# Substitutions in an antibody Fv against an archaeal DUF1805 domain-containing protein

The target, a DUF1805 domain-containing protein from Archaea: MKTQTISLEKGKVTGYCIDLGKAPLLIIQAKKGYVMCGYLNMNAANKIGDIAGKVTGVKTFDEMLNAGVVEVSENAKLTGLTQGMNVKDFLNVLL

The starting Fv (heavy chain H: and light chain L:, each numbered sequentially; target residues take no prefix): VH: EVQLVQSGAEVKKPGESLKISCKGSGYTFTNLVIGWVRQMPGKGLEWMGIISVADSLARYSPSFQGQVTISADKSITTAYLQWSSLKASDTAMYYCARLPGYGVFAGYDLWGQGTLVTVSS VL: DIVMTQTPLSSPVTLGQPASISCRSSQSVLSSYGDNYLSWLQQRPGQPPRLLIYEASNRLSGVPDRFSGSGAGTDFTLKISRVEAEDVGVYYCMQTRQYPWTFGGGTKVEIK

Structure prediction before any mutation:
Amino acid sequence: MKTQTISLEKGKVTGYCIDLGKAPLLIIQAKKGYVMCGYLNMNAANKIGDIAGKVTGVKTFDEMLNAGVVEVSENAKLTGLTQGMNVKDFLNVLL
Amino acid sequence: EVQLVQSGAEVKKPGESLKISCKGSGYTFTNLVIGWVRQMPGKGLEWMGIISVADSLARYSPSFQGQVTISADKSITTAYLQWSSLKASDTAMYYCARLPGYGVFAGYDLWGQGTLVTVSS
Amino acid sequence: DIVMTQTPLSSPVTLGQPASISCRSSQSVLSSYGDNYLSWLQQRPGQPPRLLIYEASNRLSGVPDRFSGSGAGTDFTLKISRVEAEDVGVYYCMQTRQYPWTFGGGTKVEIK
């Protein structure tokens, strides 16, 4: 498992990467929530009550950070986070 | 100046319907999140529910689920609280309040002026 | 539901003297990320509530520094170091850790 500390405007977030062969499992975690890759299930995040965003089609932390959020958990929506936000902006709200 | 402006006071009879409003003004909100809070005369604060105006996604306190409807119109940055059939026990002050755009669980940093609803025969 | 219990119900204080308000939650309001989702509101007579303190101890911009919040988990305190006439009103704690969000019953601060 690869772990990376990433500095954003409002603080630091932690990236986690597991190489699964065809595509990596990627998560970037902030203090109050996270962004996840297409391998992970938003319905599960909603059942737990997580503040989460989801992106697809990314293979690196840099690609993820420059992507737009395509799905947003219900609790994330109720904090003012929205689909289409840049991941950096999304994560900065959660620091 | 950023404000939440609520609709004016209402005097109603039991059984009548009512829809009160809470409008964000002073700048454009695209991600406005509004809570509704009841204060019965001489009593404390009660959380009724919350809505994302952009998504029209509402969540209710169990005590108010099925008793009121929380809705929104994002085109005019407005949230609504609605009763289909008022009761005398609905007599109260109703506040709207927003979550700030940062500090997601910091509580409500901006409050409307309140809407007094009086329900009597 | 997380029950929020405030004490005292009424706090008459002499002008210029300190006041201390306690709030206890039935469950921890500490998030897995280390934030206490506890805020303090002030409601002056005839006015809407206003936010004073968020995340247990962070004073909102424009709130006088005589207001301070402390505590963690289930036990929280709001202190007013020197009560002024404008501080008269009812103070509420509120948790935003889990739905439904809940308020304490309020503490009335008045000048004796």

All structures and outcomes here are computed rather than measured, with each effect taken from a comparison of how predicted interfaces score.

## Step 1: H:I51Y + L:D35Q

In the starting design, our first reference, H:I51 grazes L78 and L:D35 forms a salt bridge with K31. The pair brings a large predicted loss.

The variant cannot be placed reliably on the target. Glutamine lacks the charge for a salt bridge and tyrosine may crowd CDR-H2, so either could be responsible.

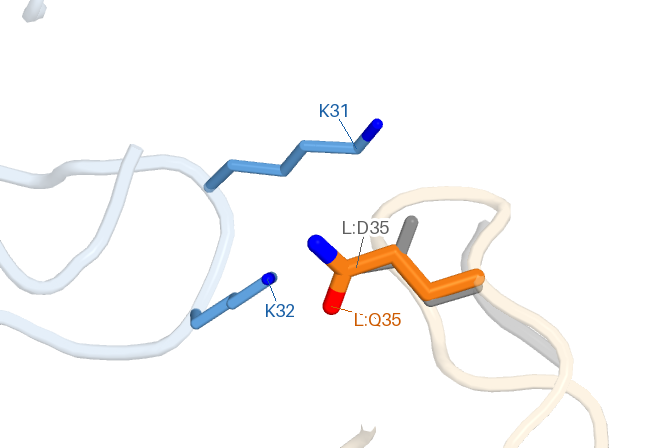
L:D35Q near K31 and K32, overlaid on the reference pose, with the old side chain gray, the new one orange and target residues blue. Here and below, any dashes link polar atoms that lie close in one sampled model; only those that persist from model to model count as bonds in the text.

## Step 2: L:Y33D

L:Y33, in CDR-L1, rests against K31 and K32. Computed binding goes up sharply, and this variant becomes the reference.

The aspartate keeps the K31 contact and forms a salt bridge with K32, which also gains a bridge to L:D35 and a hydrogen bond to L:Y37. A small acid probably lets these side chains gather around the positively charged lysine.

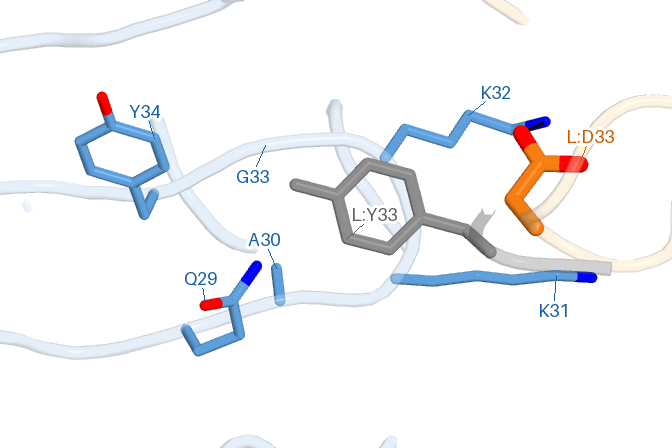
L:Y33D beside K31, K32 and their target neighbors.

## Step 3: H:S52D

H:S52, in CDR-H2, lightly touches K77 and L78. The variant comes out far behind in the prediction.

No trustworthy pose emerges. Despite the nearby lysine, there may be too little room or water here for a carboxylate.

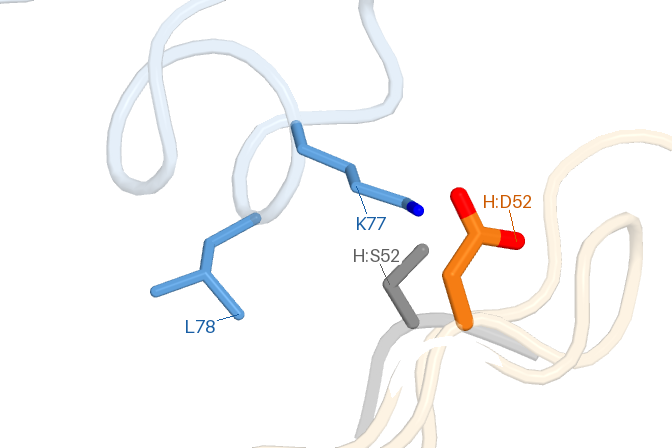
H:S52D with K77 and L78.

## Step 4: L:D33G

L:D33 lies against K31 and pairs with the charge of K32. The predicted effect is negative.

Glycine only brushes K31, and the L:Y37 hydrogen bond disappears along with the salt bridge, although H:I50 gains contact with L78. This suggests that aspartate contributes more than relief from tyrosine's bulk.

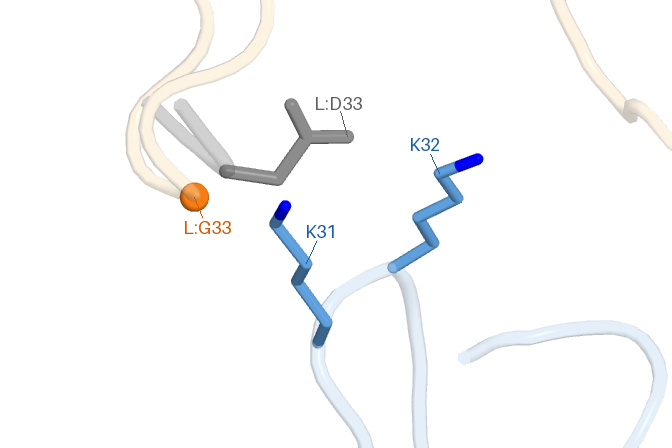
L:D33G with K31 and K32.

## Step 5: H:I51G + L:D33M

H:I51 skims L78, while L:D33 engages K31 and K32. The result is far inferior by the score.

Glycine still skims L78, and both methionine and L:D35 lie against K31. However, K32 loses its bonds to L:33, L:D35 and L:Y37. That is a plausible cause, though glycine may also loosen CDR-H2.

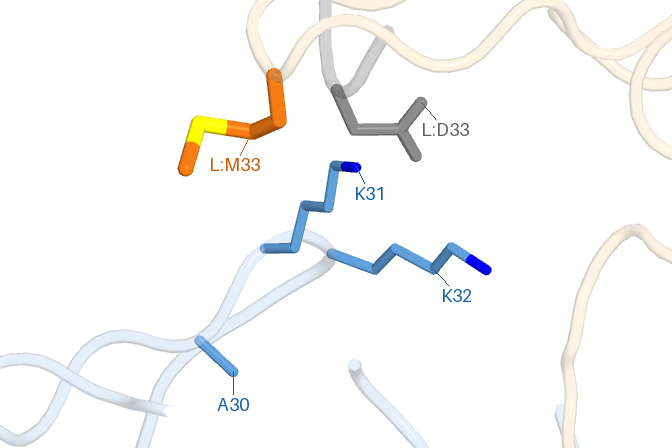
L:D33M with A30, K31 and K32.

## Step 6: H:L99Y + H:F105I

In CDR-H3, H:L99 just reaches L78 and T79, and H:F105 presses on K32 and I51. Computed binding goes down steeply.

Tyrosine grazes L78, and isoleucine finds no lasting contact. H:Y102 now meets I51 and T79, while L:E55 loses its bridge to K32. Removing the phenyl ring may be the main cost, but the substitutions are not tested separately.

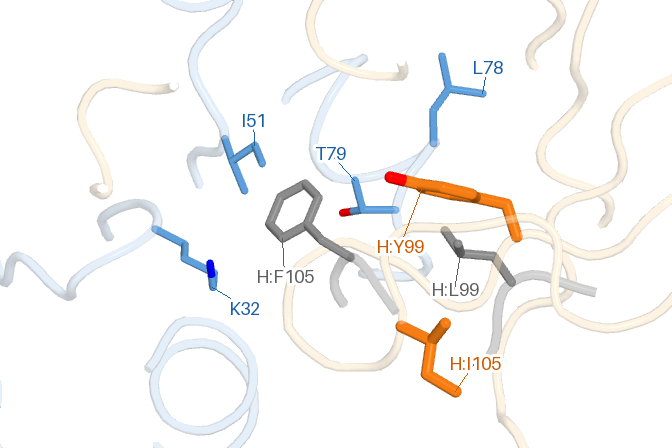
H:L99Y and H:F105I with K32, I51, L78 and T79.

## Step 7: H:D55T + L:D33T

H:D55 sits against K77, and L:D33 contacts K31 and bridges to K32. The predicted effect is strongly negative.

The binding pose becomes uncertain. Both substitutions remove an acid beside a lysine, which probably reduces electrostatic attraction.

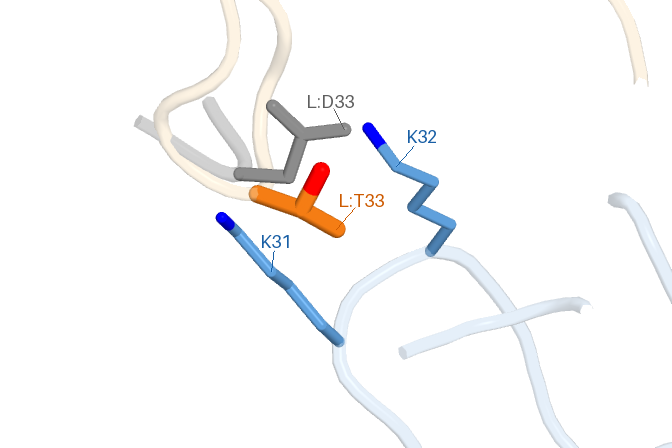
L:D33T near K31 and K32, overlaid on the reference pose.

## Step 8: L:L60F

L:L60, in CDR-L2, has no stable contact with the target. The prediction is essentially unchanged, so the reference stays.

Phenylalanine makes no contact either, and is presumably too distant to matter.

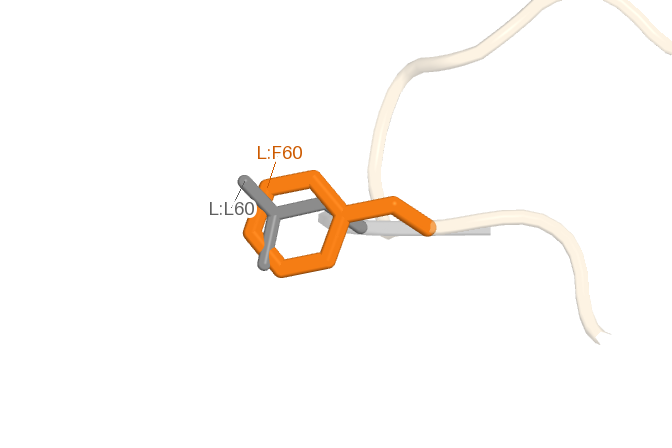
L:L60F, with no target residue close enough to draw.

## Step 9: H:V33Q + H:D55E

H:V33, in CDR-H1, touches L78, and H:D55 touches K77. A large predicted loss follows.

There is no dependable pose to inspect. A longer, polar glutamine may suit the leucine poorly, and glutamate keeps the charge but could overreach.

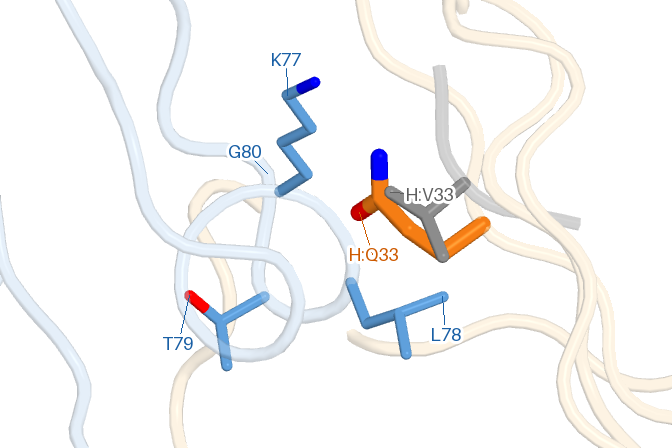
H:V33Q with K77, L78, T79 and G80.

## Step 10: L:E55V

L:E55, in CDR-L2, makes a salt bridge with K32. Computed binding holds about level, and the substitution is not kept.

Valine gives up the contact. The bridge appears dispensable, perhaps because K32 already has acidic partners in CDR-L1.

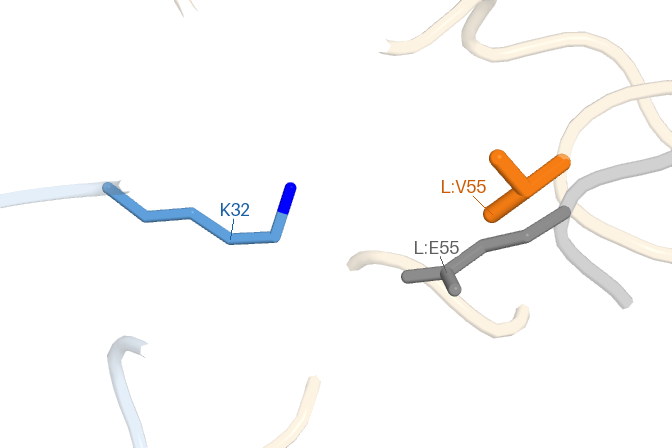
L:E55V with K32.

## Step 11: H:L99E

H:L99 sits at the fringe of L78 and T79. The variant roughly ties in the prediction, leaving the reference in place.

Glutamate makes the same marginal contacts, and L:Y99 settles against L78. The position does not seem to require a hydrophobic side chain.

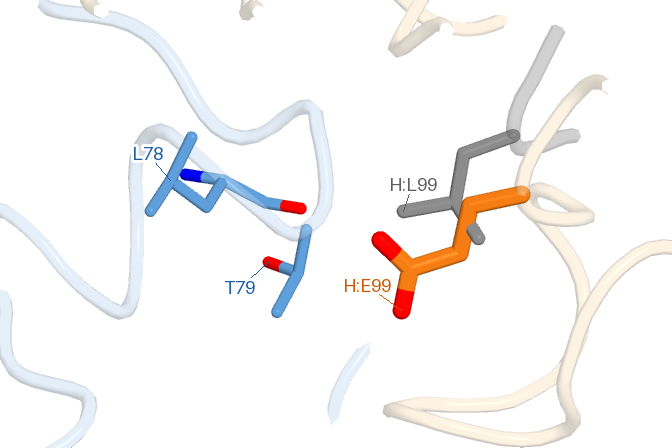
H:L99E with L78 and T79.

## Step 12: H:P100M + L:Y99W

H:P100, in CDR-H3, has no consistent target contact, and L:Y99, in CDR-L3, only brushes L78. The pair gives a large predicted gain and becomes the reference.

Tryptophan lies against L78 and hydrogen-bonds to N75, while methionine stays off the target. H:F105 trades I51 for N75 and L78, H:I50 gains L78 as H:L57 loses it, and the L:E55 bridge to K32 goes. The indole, offering both a broad face and a hydrogen-bond donor, is an appealing explanation, but replacing proline could also reshape CDR-H3.

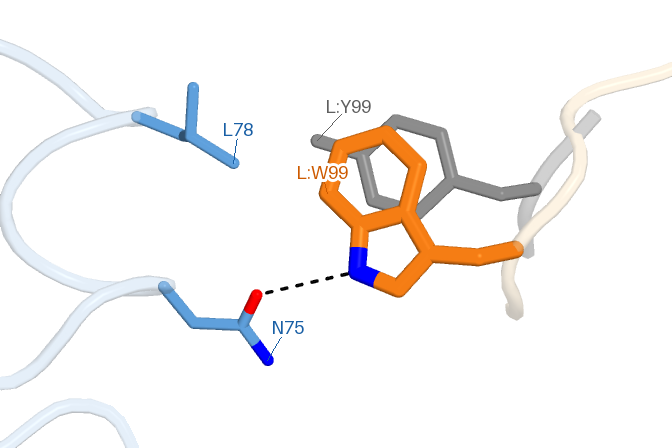
L:Y99W with N75 and L78.

## Step 13: H:L57F + H:Y102N

H:L57, in CDR-H2, leans on E74 and K77, while H:Y102 has no regular partner on the target. This variant is superior by the score, and both substitutions carry forward.

Phenylalanine keeps those contacts and adds L78, H:S52 closes on K77, and asparagine just reaches K10. The ring probably covers the target helix more fully, though H:Y102N may share the credit.

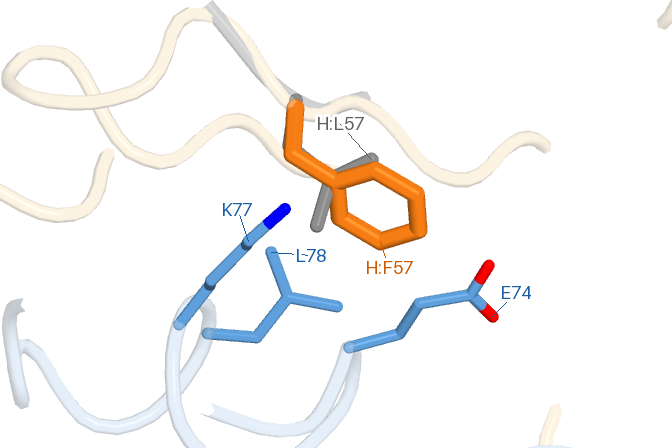
H:L57F with E74, K77 and L78.

## Step 14: H:F29S + H:L99G

H:F29, in CDR-H1, makes no persistent target contact, and H:L99 grazes L78 and T79. Computed binding goes down.

Neither new residue engages the target, and so small a change in contacts hardly explains the result. Both large side chains may support the loops from within.

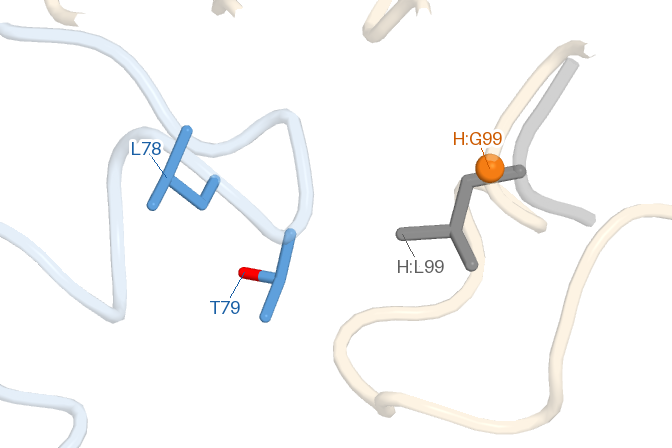
H:L99G with L78 and T79.

## Step 15: L:R97Y

L:R97, in CDR-L3, does not steadily touch the target. The predicted effect is about neutral, and the reference stands.

Tyrosine also stays clear, which likely accounts for the tolerance.

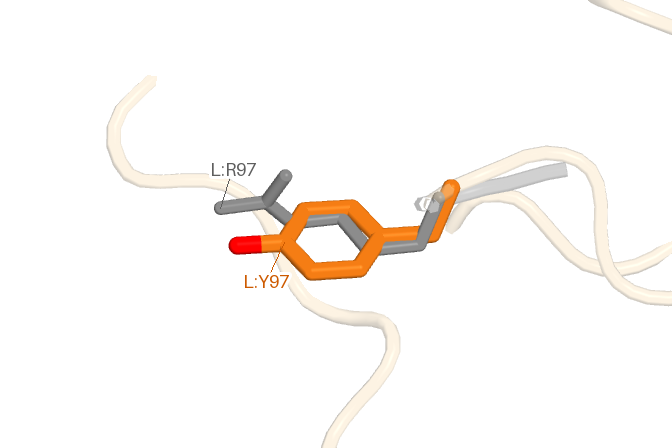
L:R97Y, with no target residue near enough to show.

## Step 16: H:N31D + L:Y37D

H:N31 hydrogen-bonds to the G80 backbone and rests on G80 and T82, while L:Y37 hydrogen-bonds to K32. The pair comes out behind in the prediction.

Both hydrogen bonds vanish: H:D31 merely lies against G80, and L:D37 scarcely reaches K32. Aspartate lacks asparagine's amide donor and tyrosine's length, and either shortfall could matter.

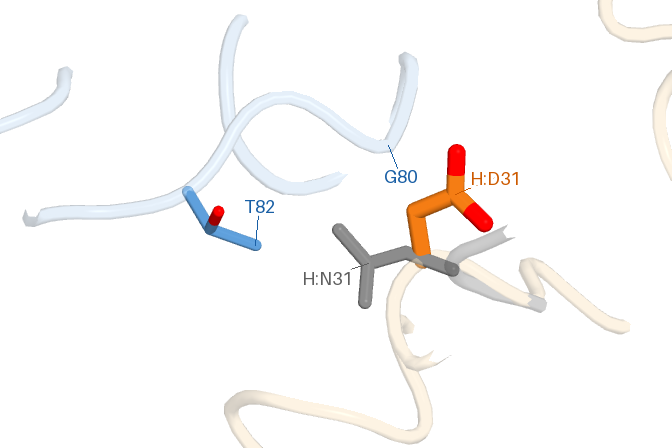
H:N31D with G80 and T82.

## Step 17: H:I50F + H:F57I

H:I50 contacts L78, and H:F57 spans E74, K77 and L78. By the score, the exchange is far inferior.

The prediction settles on no reliable pose. A ring may crowd H:50, or branched isoleucine may cover the helix poorly at H:57.

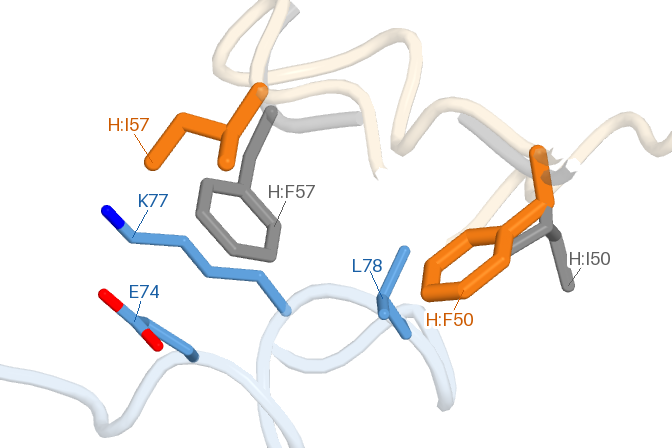
H:I50F and H:F57I near E74, K77 and L78, overlaid on the reference pose.

## The overall best design

The step 13 variant, carrying H:L57F + H:P100M + H:Y102N + L:Y33D + L:Y99W, comes out far ahead of the start in the prediction and has a confidently modelled interface.

Its sequence: VH: EVQLVQSGAEVKKPGESLKISCKGSGYTFTNLVIGWVRQMPGKGLEWMGIISVADSFARYSPSFQGQVTISADKSITTAYLQWSSLKASDTAMYYCARLMGNGVFAGYDLWGQGTLVTVSS VL: DIVMTQTPLSSPVTLGQPASISCRSSQSVLSSDGDNYLSWLQQRPGQPPRLLIYEASNRLSGVPDRFSGSGAGTDFTLKISRVEAEDVGVYYCMQTRQWPWTFGGGTKVEIK

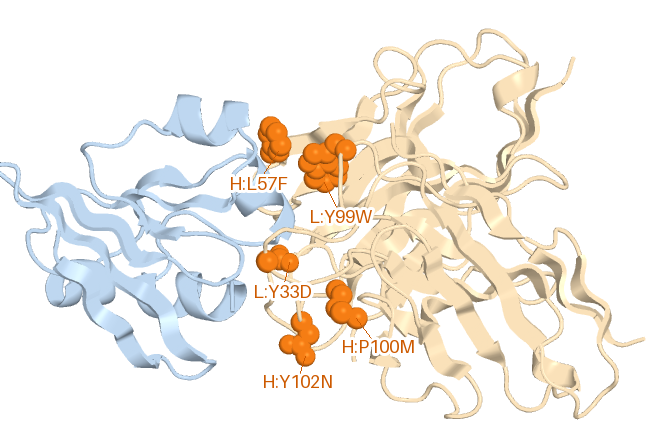
The final complex, with the target pale blue, the binder pale orange and side chains that differ from the start as orange spheres.

## What this target wants from a binder

At K31 and K32, the predictions favor aspartates at L:33 and L:35, supported by tyrosine at L:37. The evidence is cleanest for L:33, where single substitutions isolate the effect.

Around L78, they favor a close hydrophobic fit: aliphatic H:V33 and H:I50, with aromatic H:F57, H:F105 and L:W99. Polar contacts border this patch. H:R59 pairs with E74, both H:R59 and L:W99 hydrogen-bond to N75, and H:N31 bonds to the G80 backbone, while H:S52 and H:D55 meet K77. These preferences rest mostly on modelled contacts and paired substitutions, so they are less certain.

The predictions argue against removing the CDR-L1 acids, and against adding an acid at H:52 simply because a lysine is near. Pairs that resize H:V33, H:I50, H:I51 or H:F105 also fare badly. The substitutions L:E55V, L:L60F, L:R97Y and H:L99E make little predicted difference.